The binding site on this archaeal ribosomal protein L7Ae/L30e/S12e/Gadd45 domain-containing protein poses a problem of mixed chemistry. Acidic and basic side chains lie among a few hydrophobic ones, spread over helix, strand and loop. A binder has to cover the greasy parts without stranding a charge away from water or a partner.

Target sequence: MTLKDLVEAKKANKISYGINVVLKLAKKKKLGKNSRVFVCRDTREETLKELETAGVEFEVLKNKKDISRELELDFDSEVFLIN

Starting antibody Fv: VH: EVQLVESGGGLVQPGGSLRLSCAASGYDISEYEMNWVRQAPGKGLEWMGWIYLDESKIIYADSVKGRFTFSLDTSKSTAYLQMNSLRAEDTAVYYCARLGRQGYFDYWGQGTLVTVSS VL: DIQMTQSPSSLSASVGDRVTITCKASQNIGLMLAWYQQKPGKAPKALIYSAFLRESGVPYRFSGSGSGTDFTLTISSLQPEDFATYYCQQSYSDPYTFGQGTKVEIK

Every structure here is a computed model, and every gain or loss in binding is a prediction, not a measurement. Residues are numbered sequentially along each chain, not by an antibody scheme. Binder residues carry the label VH or VL, and the others belong to the target. Each design is compared with the incumbent, the best so far, which is initially the starting Fv.

## Design 1: VL 32

Q: VL Met32, in CDR-L1, packs against the target's Arg41 and Val60. What does swapping it to Val do?

A: The design ranks lower, and the model finds no reliable binding pose. Short, branched valine probably cannot reach as far as methionine does.

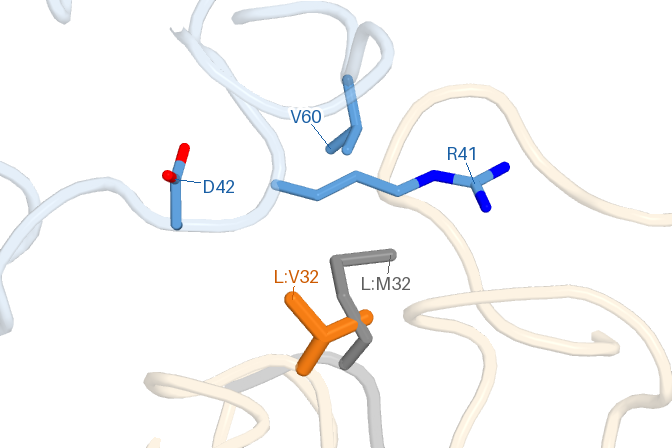
VL Met32 to Val near Arg41, Asp42 and Val60, with the old side chain gray, the new one orange and target residues blue. These views use one predicted model apiece and draw its polar contacts as dashes; a bond that most other predictions lack is treated as absent in the text.

## Design 2: VL 53

Q: VL Leu53, in CDR-L2, rests on Glu52 and Phe58. How does Leu53 to Ile compare?

A: It ranks about level, so the incumbent stays. Isoleucine keeps both contacts, and VH Arg101 gains a hydrogen bond to Thr2. Either hydrophobic shape seems to fit.

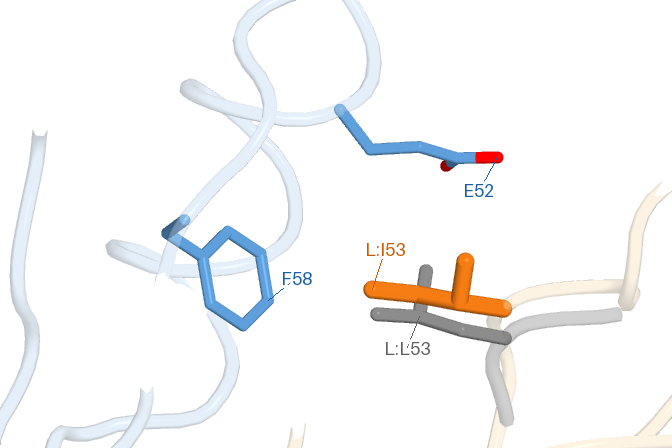
VL Leu53 to Ile beside Glu52 and Phe58.

## Design 3: VL 32

Q: What about VL Met32 to Glu, putting an acid where methionine meets Arg41 and Val60?

A: This is a poorer predicted binder, with no dependable pose. Glutamate could in principle pair with Arg41, but this spot likely needs a side chain that is both long and nonpolar.

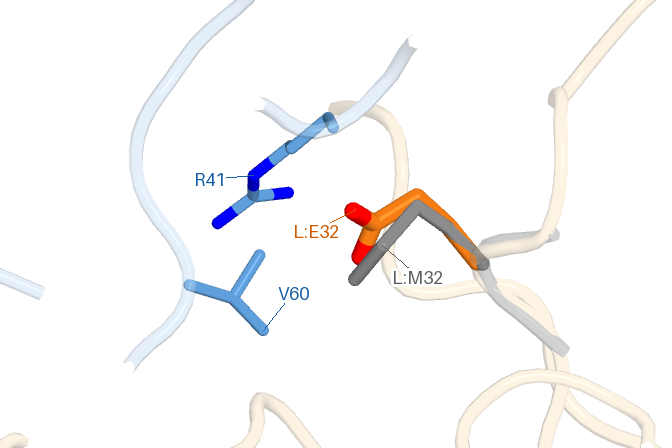
VL Met32 to Glu, laid onto the earlier design's pose, with Arg41 and Val60.

## Design 4: VH 52, VH 101 and VL 92

Q: VH Tyr52 touches Thr2. VH Arg101, in CDR-H3, packs and forms a salt bridge with Glu59, and bonds backbone to backbone with Val60. VL Tyr92, in CDR-L3, hydrogen-bonds to Asn63 and, through its backbone, to Arg41. What follows from VH Tyr52 to Trp, VH Arg101 to Ser and VL Tyr92 to Phe together?

A: The trio ranks lower and cannot be placed with confidence. Losing a positive charge and a bonding hydroxyl may matter, but no single swap can be blamed.

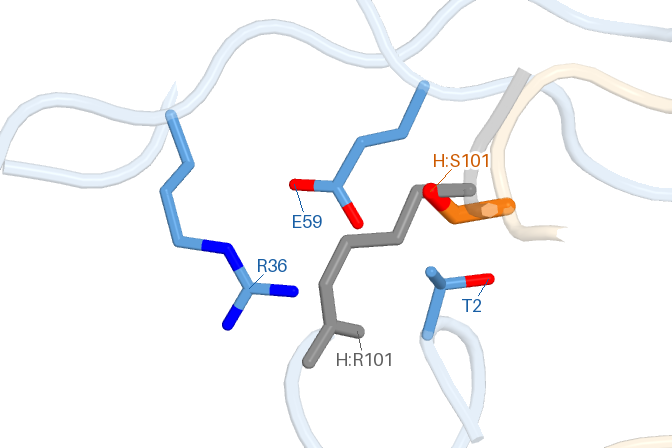
VH Arg101 to Ser with Thr2, Arg36 and Glu59.

## Design 5: VL 93

Q: VL Ser93 only grazes Arg41. Does Ser93 to Leu make a difference?

A: The ranking hardly moves, and the incumbent remains. Leucine makes no lasting contact with the target, so its extra surface apparently goes unused.

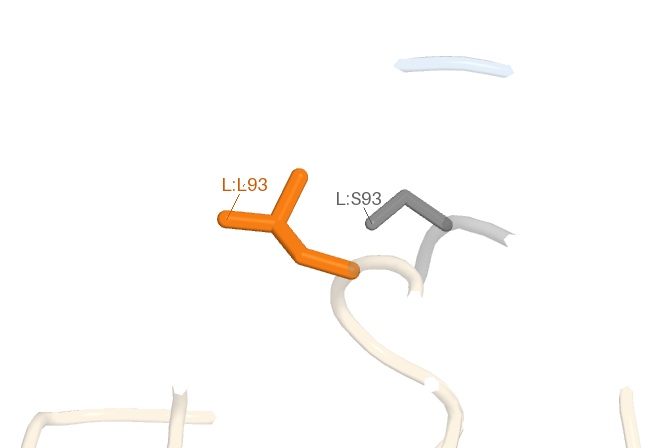
VL Ser93 to Leu, with no target residue close enough to draw.

## Design 6: VL 91

Q: VL Ser91, in CDR-L3, hydrogen-bonds to Arg41 through its backbone. How does Ser91 to Gln fare?

A: It is a better predicted binder and becomes the incumbent. Glutamine makes the same backbone bond, so the contacts do not explain the gain.

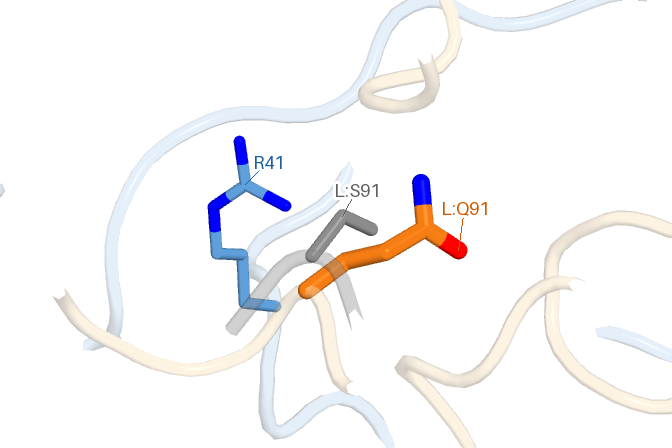
VL Ser91 to Gln next to Arg41.

## Design 7: VL 30

Q: VL Gly30, in CDR-L1, has no persistent contact with the target. What happens with Gly30 to Tyr?

A: The design ranks far higher and takes over as incumbent. The new ring packs against Asp42, plausibly covering loop surface that glycine leaves bare.

Other contacts shift too. VH Glu55 gains a salt bridge to Lys62, though it also nears the like-charged Glu70, and VH Arg101 hydrogen-bonds to Thr2. VH Leu53 loses touch with Met1, and VL Met32 with Val60.

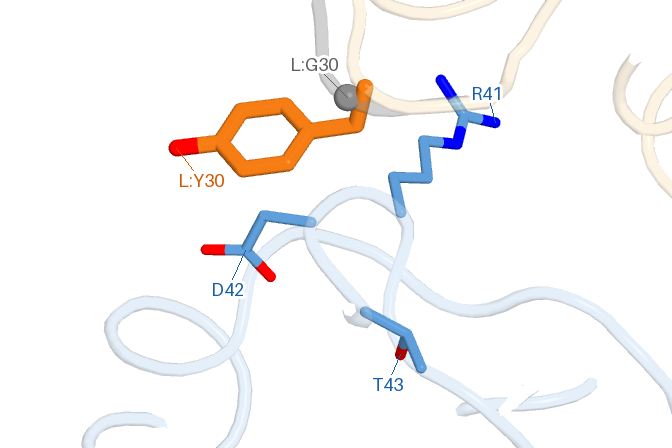
VL Gly30 to Tyr alongside Arg41, Asp42 and Thr43.

## Design 8: VH 101

Q: VH Arg101 now bonds to Thr2 and the Val60 backbone and packs on Glu59, while sitting near the positive Arg36. What does Arg101 to Leu bring?

A: It gives a much poorer predicted binder. Leucine preserves the packing and the backbone bond but loses the Thr2 bond. Arginine's polar tip, and perhaps its charge near Glu59, seems to outweigh any repulsion from Arg36.

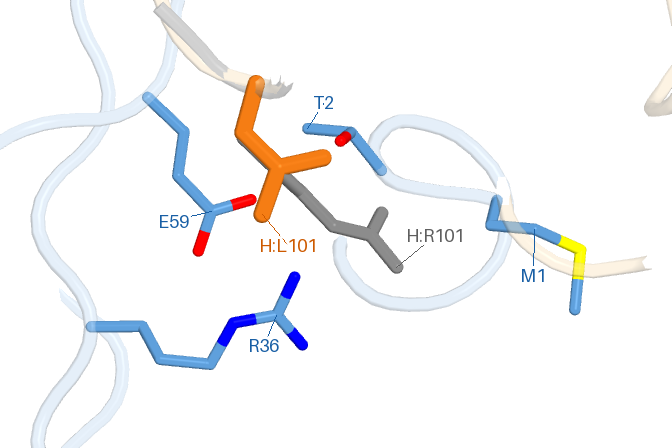
VH Arg101 to Leu among Met1, Thr2, Arg36 and Glu59.

## Design 9: VL 30, 52 and 53

Q: VL Tyr30 covers Asp42, VL Phe52 in CDR-L2 lies on Leu48, Lys49 and Glu52, and VL Leu53 meets Glu52 and Phe58. How do Tyr30 to Asn, Phe52 to Trp and Leu53 to Ile perform together?

A: They rank far lower. VL Asn30 bonds to the Thr43 backbone, but the three positions lose their packing on Asp42, Leu48 and Phe58. The salt bridge to Lys62 passes from VH Glu55 to VH Glu33, VH Arg101 pairs with Glu59, and VL Tyr92 loses its Asn63 bond. The new polar contacts apparently cannot repay these losses, though the swaps are not separated.

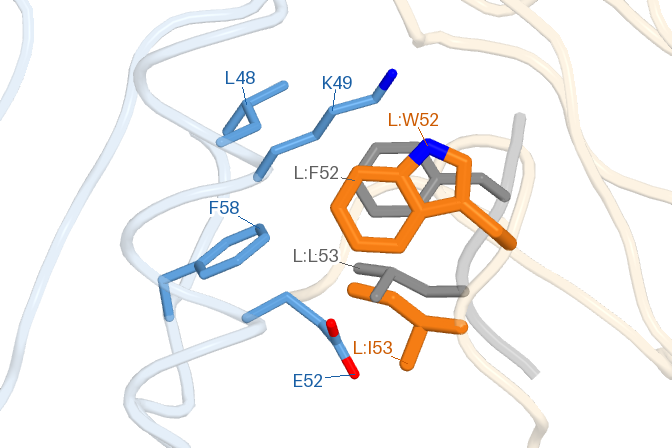
VL Phe52 to Trp and VL Leu53 to Ile with Leu48, Lys49, Glu52 and Phe58.

## Design 10: VL 92

Q: VL Tyr92 packs on Arg41 and Asn63 and hydrogen-bonds to the latter. What is the effect of Tyr92 to Arg?

A: The ranking falls steeply, and no trustworthy pose emerges. The swap removes a flat ring and puts a positive charge by Arg41, and both probably hurt.

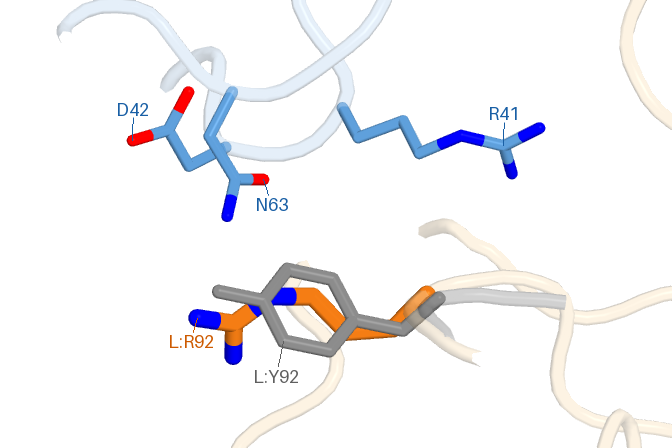
VL Tyr92 to Arg near Arg41, Asp42 and Asn63.

## Design 11: VH 101, VL 53 and VL 92

Q: VH Arg101 engages Thr2, Glu59 and Val60, VL Leu53 touches Glu52 and Phe58, and VL Tyr92 holds Arg41 and Asn63. What comes of VH Arg101 to Leu, VL Leu53 to Glu and VL Tyr92 to Ile?

A: The result is a far poorer predicted binder whose pose is uncertain. The VH swap is already costly alone. An acid beside Glu52 and the missing tyrosine ring may add to that, but their shares are unknown.

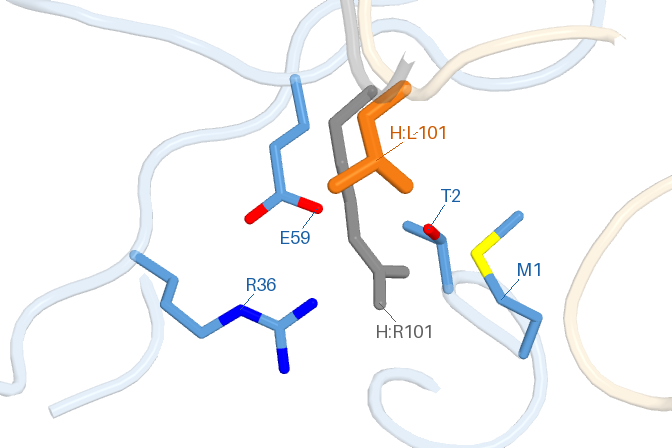
VH Arg101 to Leu with Met1, Thr2, Arg36 and Glu59.

## Design 12: VL 31, 53 and 91

Q: VL Leu31 packs on Glu45 and Leu48, VL Leu53 on Glu52 and Phe58, and VL Gln91 now just brushes Arg41. Where do Leu31 to Ser, Leu53 to Ile and Gln91 to Thr leave the design?

A: It ranks higher, and all three swaps enter the incumbent. VL Ser31 and VL Thr91 touch the target only lightly, and VL Ile53 keeps just Phe58. Meanwhile VH Arg101 regains its Glu59 salt bridge, VL Met32 returns to Val60, and framework residue VL Ser67 meets Glu45. Smaller side chains may let the Fv settle more snugly, but the credit belongs to the set.

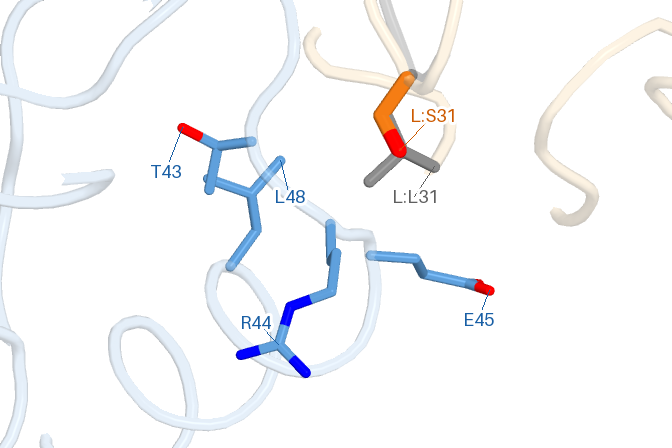
VL Leu31 to Ser near Thr43, Arg44, Glu45 and Leu48.

## Design 13: VL 52

Q: VL Phe52 lies across Leu48, Lys49 and Glu52 on the target's helix. How does Phe52 to Met compare?

A: Far lower is where it ranks, with no convincing pose. Methionine is hydrophobic too, but its flexible chain probably cannot replace a rigid, flat face.

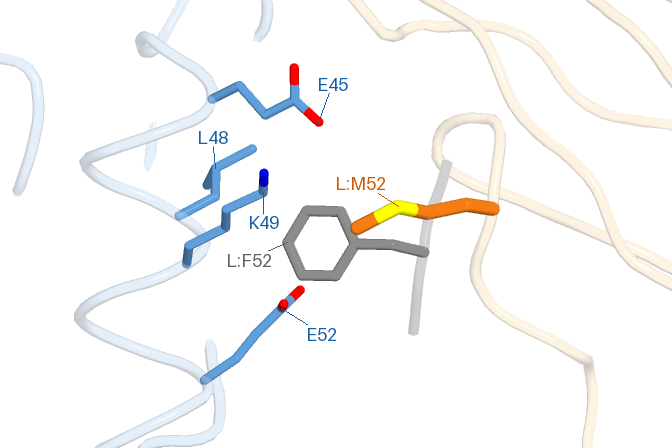
VL Phe52 to Met with Glu45, Leu48, Lys49 and Glu52.

## Design 14: VH 30

Q: VH Ser30, in CDR-H1, makes only glancing contact with Met1. What does Ser30 to Gln change?

A: Predicted binding is essentially unchanged, and the swap is not kept. Glutamine skims Met1 just as serine does, suggesting a position at the fringe of the interface.

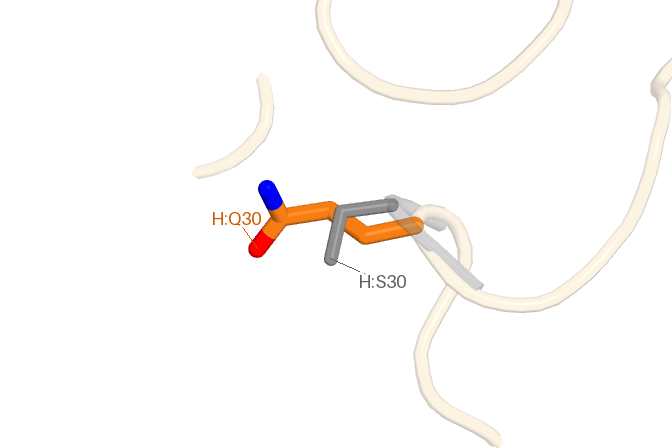
VH Ser30 to Gln, with no target residue near enough to be shown.

## Design 15: VL 92

Q: VL Tyr92 now packs on Arg41, Asp42 and Asn63, keeping its bond to Asn63. What about Tyr92 to Asp?

A: This is a much poorer predicted binder. Aspartate makes only a backbone bond to Arg41, with no salt bridge. Elsewhere VL Ile53 touches Glu52, and VH Lys57 nears the like-charged Lys62. Since both charges fare badly here, tyrosine's packing and hydrogen bond are likely what count.

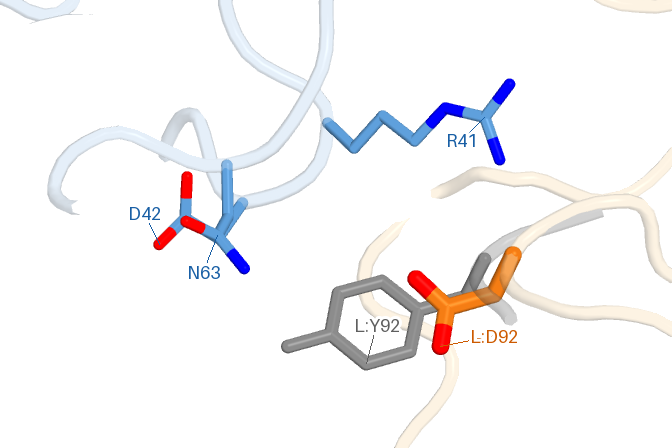
VL Tyr92 to Asp beside Arg41, Asp42 and Asn63.

## Design 16: VL 52

Q: With VL Phe52 resting on Leu48, Lys49 and Glu52, how does Phe52 to Trp do alone?

A: It ranks lower, so the incumbent stands. Tryptophan keeps those contacts, reaches Glu45 and hydrogen-bonds to Glu52, yet VL Tyr92 loses its Asn63 bond. That bond also disappears in design 9, so the larger ring may nudge the Fv out of place.

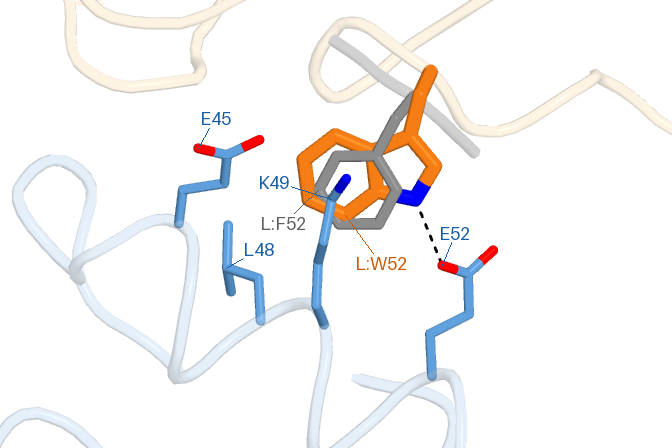
VL Phe52 to Trp against Glu45, Leu48, Lys49 and Glu52.

## What the target wants

Design 12 is the overall best, ranking far above the start with a confidently modelled interface. It carries VL Gly30 to Tyr, Leu31 to Ser, Leu53 to Ile and Ser91 to Thr.

Final sequence: VH: EVQLVESGGGLVQPGGSLRLSCAASGYDISEYEMNWVRQAPGKGLEWMGWIYLDESKIIYADSVKGRFTFSLDTSKSTAYLQMNSLRAEDTAVYYCARLGRQGYFDYWGQGTLVTVSS VL: DIQMTQSPSSLSASVGDRVTITCKASQNIYSMLAWYQQKPGKAPKALIYSAFIRESGVPYRFSGSGSGTDFTLTISSLQPEDFATYYCQQTYSDPYTFGQGTKVEIK

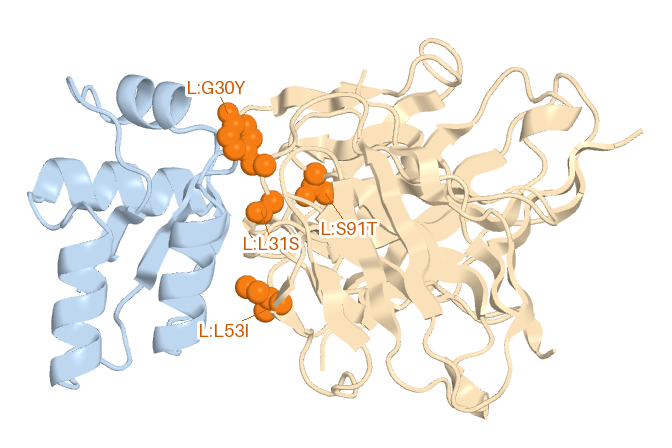
The final complex, with the target pale blue, the binder pale orange and side chains that differ from the start as orange spheres.

The predictions favor aromatic rings at three places: tyrosine at VL 30 over Asp42, tyrosine at VL 92 against Arg41, Asp42 and Asn63, and phenylalanine at VL 52 on the helix. They also favor long, nonpolar methionine at VL 32, between Arg41 and Val60, and arginine at VH 101, reaching Thr2 and Glu59. VH Glu55 adds a salt bridge to Lys62, though it is never swapped.

Leucine or isoleucine suits VL 53 beside Phe58. Small polar residues at VL 31 and VL 91 do well in combination, while the swaps at VL 93 and VH 30 offer little.

The models argue against a charge at VL 92, a short or acidic residue at VL 32, leucine at VH 101, and a floppier or bulkier replacement for VL Phe52. Charged as this target is, trading a well-packed side chain for an opposite charge is not predicted to pay.